Engineer: The site has a proline in a loop, next to a helical face. What are the two molecules?

Analyst: The target is the divalent-cation tolerance protein CutA from Hyphomicrobiales, and the binder is a nanobody. All structures and binding effects here are computed predictions, not measurements.

Engineer: The target sequence is: MELMQDESPDRLVCVQVTYADAKLARAVAKEIVEKRLAACVHQVRISSTYVWEGKVEEEAEHLLTAKTTMLRARDLETFIRANHPYDEPEFLVLPADAASEGYAKWVRESVA

The starting nanobody is: EVQLVESGGGLVQAGGSLRLSCVASGINISKSSMAWYRQPPGNERDWVATILRITTLYADSVKGRFTVSRDNAKNTLYLQMNSLEPEDTATYYCWDFQRKIWGQGTLVTVSS

This is the structural model for those sequences.
């Protein structure tokens, strides 16, 4: 197990972003991996609840969770902001406290 | 008022080509994220392609055969469809992500 330091550029992170359409989300996930912006992208159908214009709304969406490094997350943000249908898409970076050594190596090599 | 009007559909032999048009009014297409969807007979609408600010994304089933483009002077979105197959038979719709509106659709029938 590798314990990860804050702000290290090679620290593993999960990046979360949402899309309204399942097949569009899958196409984006393929682009992310093909461009080596992440080693792996998970896709999950979610139900989102939020307030919009004074009313509670509920919407089905598709969550992508990308496994990458802190440094590559900056490139991924640039890609998503340029390639998302919404002007202000969800984009969260969730740093890992630790990862298994083999997995961390694989992620770093996949996005090198 | 925002409107999207599709045209260019028709009957075509397998292997043939068609170009669909989506004329927009009430929005500036050059600043919009837009998509083409299709609804095969008896099925749900299915994502075909999305044109974003910098890039275009395609469903696997149409990649390499279909191309999305826009003509900002005519405020028109295009779908060039080549190497058509009977499975491409559907009503084709354009979609605007920000305004969440559909056009009326244009029917494409591909005969074997």
């Amino acid at each position: 197990m590798e314990l990860m330091q804050d702000e290290s550029p090679d620290r593993l992170v999960c990046v979360q972003v949402t899309y309204a359409d399942a097949k569009l989300a899958r196409a984006v996930a393929k682009e992310i991996v093909e461009k080596r912006l992440a080693a792996c992208v998970h896709q999950v159908r979610i139900s989102s609840t939020y307030v919009w214009e004074g009313k509670v709304e509920e919407e089905a969406e598709h969550l992508l969770t990308a496994k990458t490094t802190m440094l590559r997350a900056r490139d991924l943000e640039t890609f998503i902001r340029a390639n998302h249908p919404y002007d202000e898409p969800e984009f969260l970076v969730l740093p890992a406290d630790a990862a298994s050594e083999g997995y961390a190596k694989w992620v770093r090599e996949s996005v090198a | 008022e925002v409107q999207l009007v599709e045209s260019g559909g028709g009957l075509v032999q397998a292997g043939g080509s068609l170009r669909l048009s989506c004329v927009a009014s009430g929005i500036n297409i050059s600043k919009s994220s837009m998509a083409w969807y299709r609804q095969p007979p008896g099925n749900e609408r299915d994502w075909v392609a999305t044109i974003l600010r910098i890039t275009t994304l395609y469903a696997d089933s149409v990649k390499g055969r279909f191309t999305v483009s826009r003509d900002n002077a005519k405020n028109t979105l295009y779908l060039q469809m080549n190497s058509l197959e009977p499975e491409d038979t559907a009503t084709y719709y354009c979609w605007d992500f920000q305004r969440k509106i559909w056009g009326q659709g244009t029917l494409v029938t591909v005969s074997s």

How do they meet?

Analyst: With each chain numbered sequentially, not by an antibody scheme, that proline is the target's Pro85. Its loop meets the binder's CDRs, while the binder's framework lies against the target's Asp21 and the helix carrying Lys23, Leu24, Ala27 and Lys30. Each variant is compared with the parent, the best design so far.

Engineer: What does Thr55Ser do in the binder's CDR2?

Analyst: It is expected to make little difference, so threonine stays. Packing on the target's Asn83 gives way to a hydrogen bond with it, and the binder's Arg53 gains a salt bridge to the target's Asp87. The gains and losses may cancel.

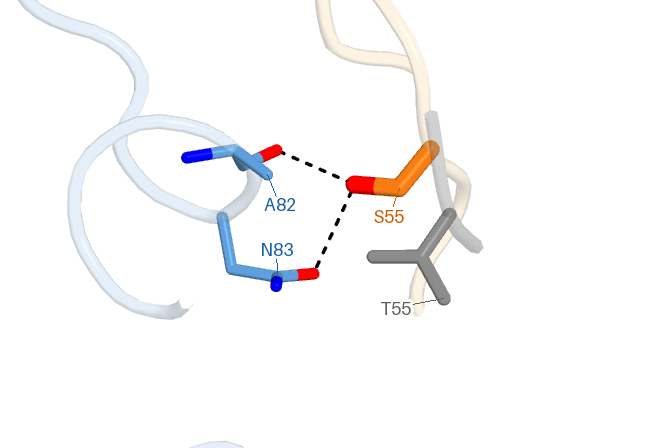
Thr55Ser by the target's Ala82 and Asn83, with the old side chain gray, the new one orange and target residues blue. These views use one predicted model apiece and draw its polar contacts as dashes; the discussion ignores those that don't recur across predictions.

Engineer: And Ser33Glu, in CDR1?

Analyst: That is expected to hurt badly. Serine rests on the target's Pro85, whereas the glutamate variant has no reliable pose. A longer, charged side chain may fit poorly against that nonpolar ring.

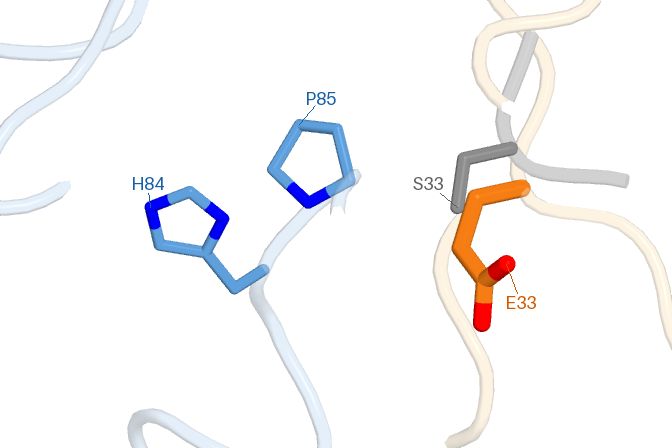
Ser33Glu near the target's His84 and Pro85.

Engineer: What about Phe97Ile in CDR3?

Analyst: This variant is expected to be a weaker binder. Phenylalanine lies against the target's Leu24 and Pro85. With isoleucine the complex cannot be placed confidently, so I can only infer that the flat ring matters.

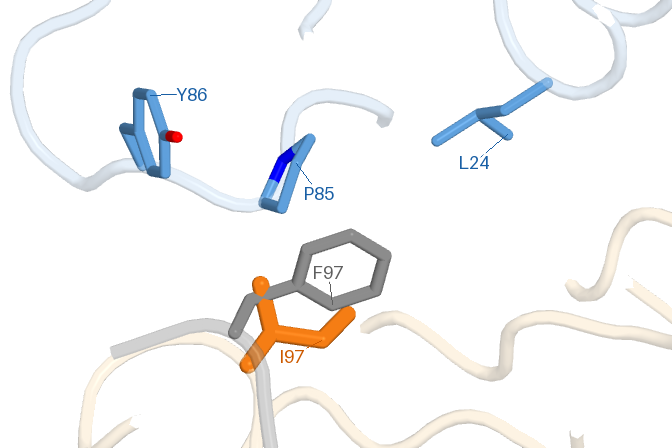
Phe97Ile with the target's Leu24, Pro85 and Tyr86.

Engineer: How does Phe97Leu compare?

Analyst: It too is expected to hurt, and its pose is uncertain. Leucine branches farther from the backbone than isoleucine, yet neither matches phenylalanine, so being hydrophobic seems insufficient here.

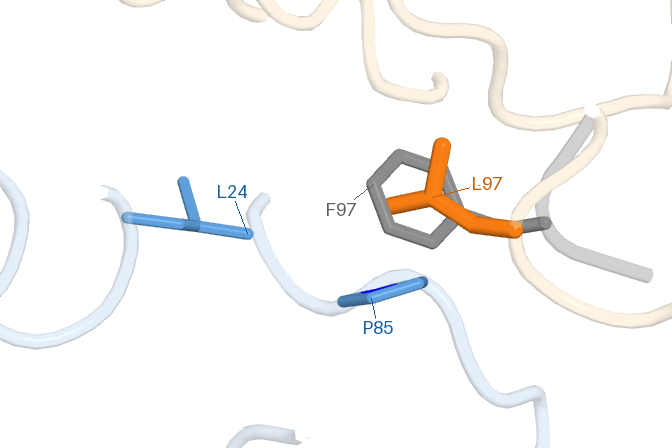
Phe97Leu beside the target's Leu24 and Pro85.

Engineer: Back in CDR2, what comes of Leu52His?

Analyst: Predicted binding is about level, and the parent stands. Leucine touches the target's Asn83 and Pro85, while histidine touches Ala82 and Asn83. The binder's Leu57 reaches Asn83 and its Lys63 pairs with the target's Glu31, but its Ile54 leaves Ala82.

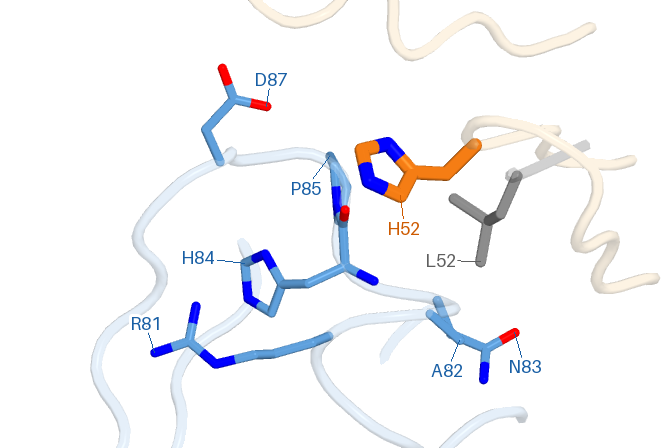
Leu52His along the target's Ala82, Asn83, His84 and Pro85.

Engineer: What happens with Ser33Tyr?

Analyst: A much weaker binder is expected. No trustworthy pose emerges to compare with serine's contact on the target's Pro85. Tyrosine is uncharged, so bulk alone may be a problem here.

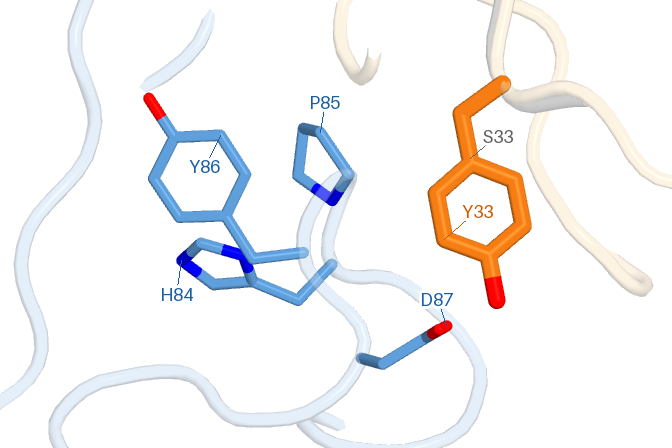
Ser33Tyr near the target's His84, Pro85, Tyr86 and Asp87.

Engineer: And Leu52Phe?

Analyst: It is expected to help greatly, and this variant becomes the parent. Phenylalanine keeps leucine's contacts with the target's Asn83 and Pro85 and adds His84. The binder's Thr55 switches from packing on Asn83 to hydrogen bonding with it and the Ala82 backbone. Its Leu57 reaches the target's Val28, though its Ile54 loses Ala82. The broad ring probably seats CDR2 better along the loop.

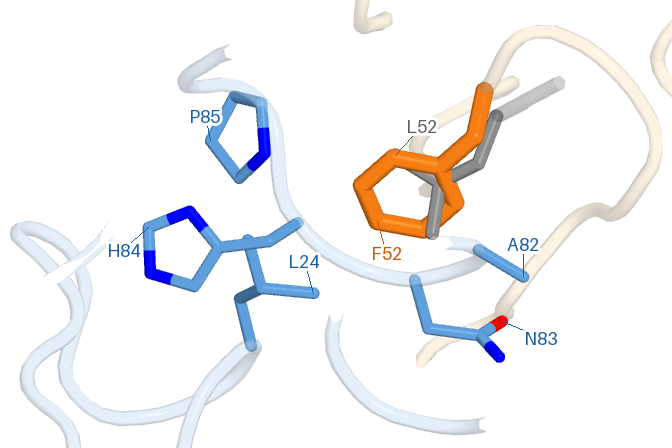
Leu52Phe with the target's Leu24, Asn83, His84 and Pro85.

Engineer: On that parent, what does Phe97Tyr do?

Analyst: The variant is expected to be a stronger binder, so Tyr97 is carried forward alongside Phe52. Both the old and new rings sit on the target's Pro85, a common pairing for aromatics. The hydroxyl gains no partner, so the contacts leave the improvement unexplained.

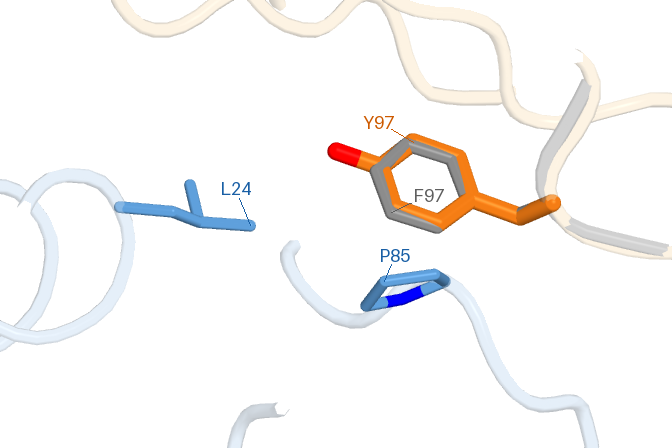
Phe97Tyr beside the target's Leu24 and Pro85.

Engineer: What about Ser33Asn?

Analyst: No real change is expected, and serine remains. Asparagine keeps the packing on the target's Pro85 and adds hydrogen bonds to the backbone of His84 and Pro85. These may only repay the cost of taking its amide out of water.

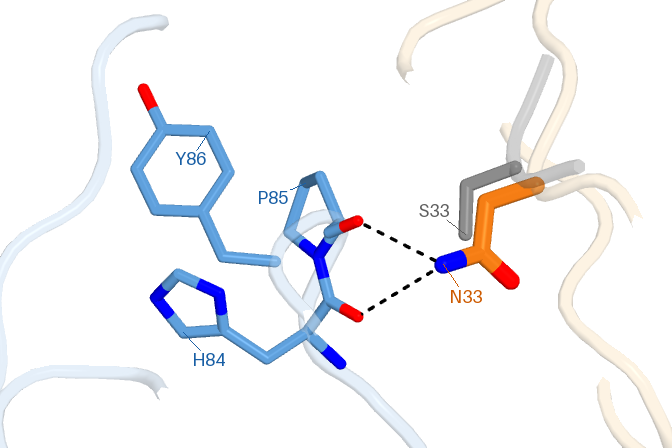
Ser33Asn by the target's His84, Pro85 and Tyr86.

Engineer: How does Tyr97Arg fare?

Analyst: It is expected to hurt severely. Arginine still touches the target's Pro85, forms a salt bridge with Glu59, and both packs and hydrogen bonds with Tyr86. Despite some gains elsewhere too, the binder's Asp46 loses its packing on the target's Lys23, Thr55 its bond to Ala82, and Leu57 its contact with Leu24. The new polar contacts apparently cannot replace an aromatic ring.

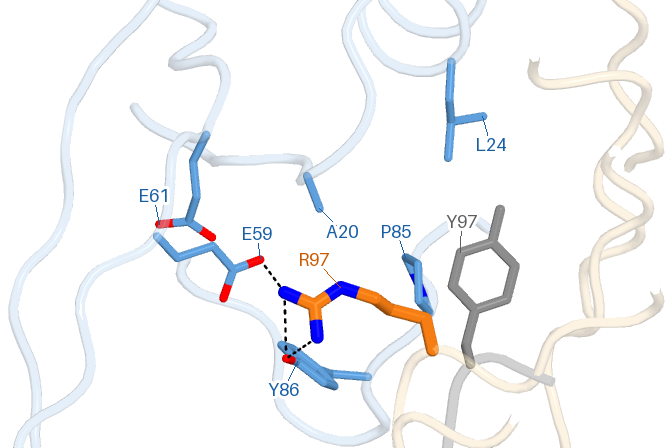
Tyr97Arg among the target's Leu24, Glu59, Pro85 and Tyr86.

Engineer: And Phe52Asp?

Analyst: Expect a far weaker binder, with no dependable pose. Phenylalanine covers the target's Asn83, His84 and Pro85, and a short, charged side chain is probably a poor substitute for that surface.

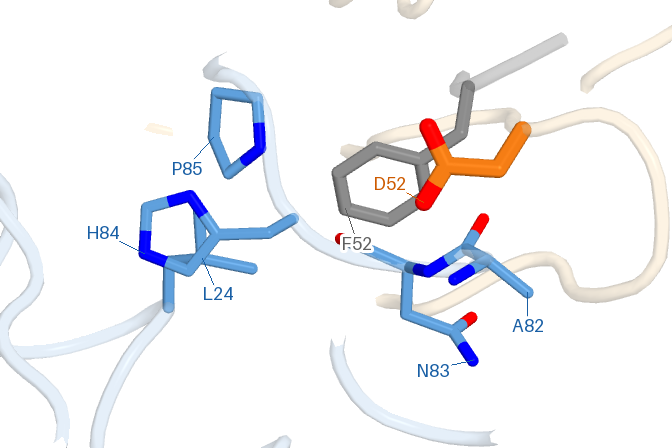
Phe52Asp near the target's Asn83, His84 and Pro85.

Engineer: What does the reversion Phe52Leu do with Tyr97 present?

Analyst: It is expected to hurt a great deal. Leucine touches the same loop residues as phenylalanine, and the binder's Ile54 regains the target's Ala82. However, Thr55 loses its bond to the Ala82 backbone, and Leu57 leaves the target's Val28. This suggests the ring acts partly by positioning its neighbors.

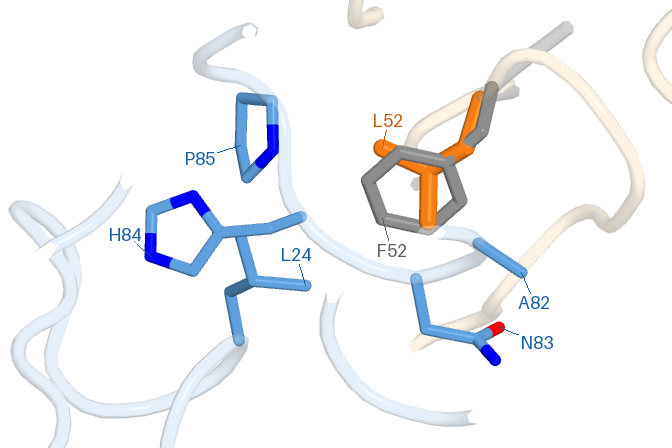
Phe52Leu with the target's Ala82, Asn83, His84 and Pro85.

Engineer: Farther along CDR2, what about Leu57Tyr?

Analyst: The variant is expected to be a weaker binder. Leucine nestles against the target's Leu24, Val28 and Glu31. Tyrosine keeps those, adds Ala27 and Asn83, and hydrogen bonds to Glu31 and Asn83, while the binder's Thr50 reaches Leu24. Yet the binder's Asp46 stops packing on Lys23, and Thr55 loses its Ala82 bond. The larger side chain may nudge the interface out of place.

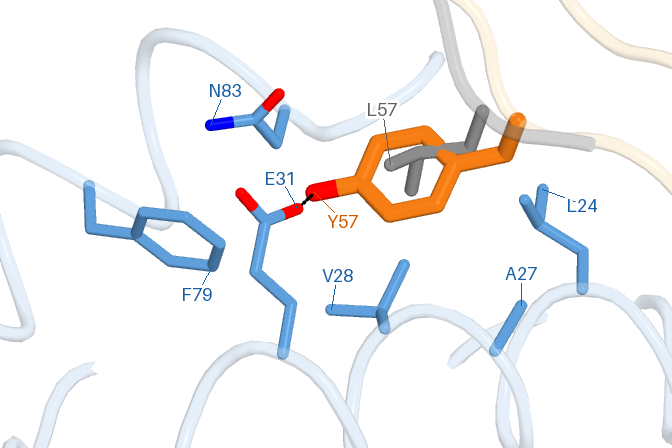
Leu57Tyr against the target's Leu24, Val28, Glu31 and Asn83.

Engineer: And Phe52Tyr?

Analyst: That replacement is expected to hurt sharply. Tyrosine keeps the target's Pro85, touches Ala82 and hydrogen bonds to Asp87, but gives up Asn83 and His84. The binder's Ser33 and Lys100 gain polar contacts, while its Leu57 loses Val28. Accommodating the hydroxyl may draw the ring away from where phenylalanine sits.

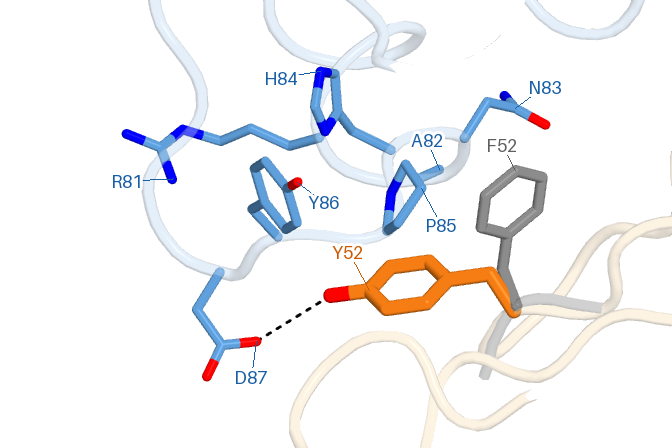
Phe52Tyr along the target's Ala82, His84, Pro85 and Asp87.

Engineer: What comes of Ser33Gln?

Analyst: Weaker binding is expected. Glutamine rests on the target's Pro85 as serine does, so the contacts show no clear cause. It lacks asparagine's backbone bonds and, taken with glutamate and tyrosine, suggests limited room for longer side chains.

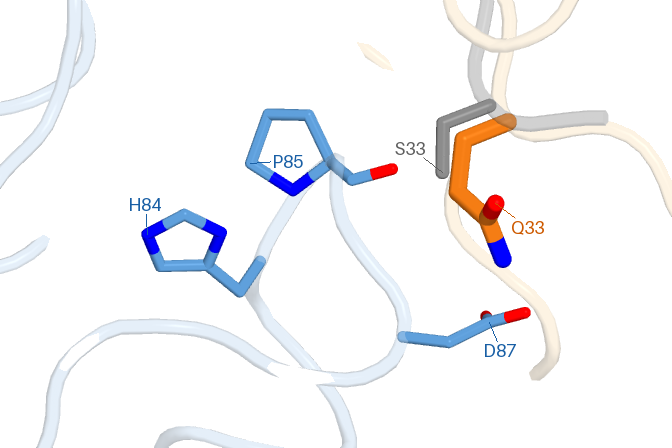
Ser33Gln near the target's His84, Pro85 and Asp87.

Engineer: What about Lys100Arg in CDR3?

Analyst: It is expected neither to help nor to hurt, so lysine stays. Lysine only grazes the target's Glu59, and arginine just brushes Glu59 and Tyr86. Keeping the same charge at the rim probably changes little.

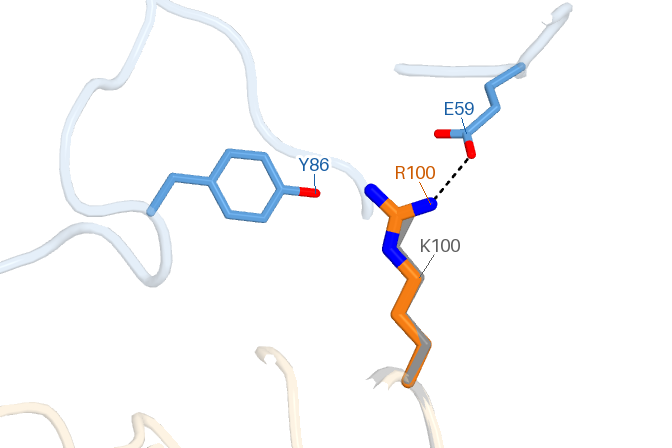
Lys100Arg by the target's Glu59 and Tyr86.

Engineer: And Tyr58Phe in CDR2?

Analyst: The expected effect is neutral, and tyrosine is kept. Either ring makes only glancing contact with the target's Ala27, so the hydroxyl seems to contribute little.

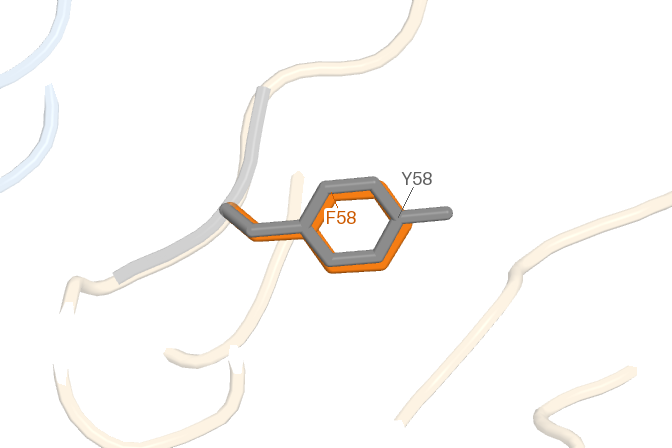
Tyr58Phe, with no target residue close enough to be drawn.

Engineer: Which design comes out best overall?

Analyst: The one carrying Leu52Phe and Phe97Tyr. It is expected to be a much stronger binder than the start, with moderate confidence in its modelled interface. Its sequence is: EVQLVESGGGLVQAGGSLRLSCVASGINISKSSMAWYRQPPGNERDWVATIFRITTLYADSVKGRFTVSRDNAKNTLYLQMNSLEPEDTATYYCWDYQRKIWGQGTLVTVSS

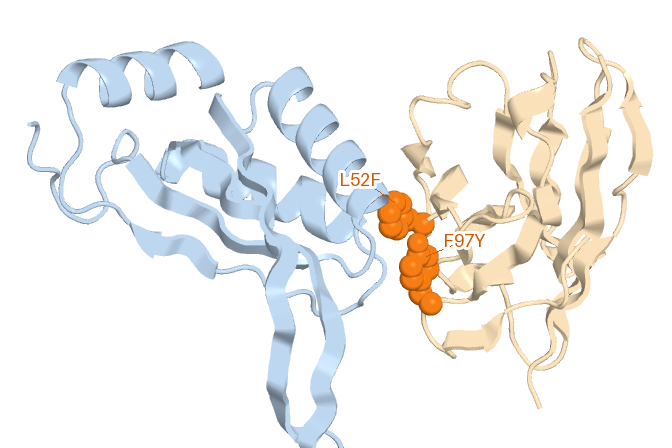
The whole final complex, with the target pale blue, the binder pale orange and the side chains that differ from the start as orange spheres.

Engineer: So what does this target want from a binder?

Analyst: The predictions favor aromatic rings around its Pro85: phenylalanine at binder position 52, spanning Asn83 to Pro85, and tyrosine at 97. Position 33 suits a short, neutral residue, serine or asparagine. Leucine at 57 fits the target's helix, and Thr55 bonds to the target's Ala82 and Asn83.

The framework contacts persist from start to finish, though no variant tests them. The binder's Tyr37 bonds to the target's Asp21, its Trp47 lies along the helix, and its Asp46 and Asp60 pair with Lys23 and Lys30. In the final model, its Lys63 also pairs with Glu31.

The predictions disfavor long or bulky residues at 33, aliphatic residues or arginine at 97, tyrosine at 57, and leucine, aspartate or tyrosine in place of Phe52. They favor preserving the fit around the proline loop over adding hydrogen bonds or salt bridges that disturb it.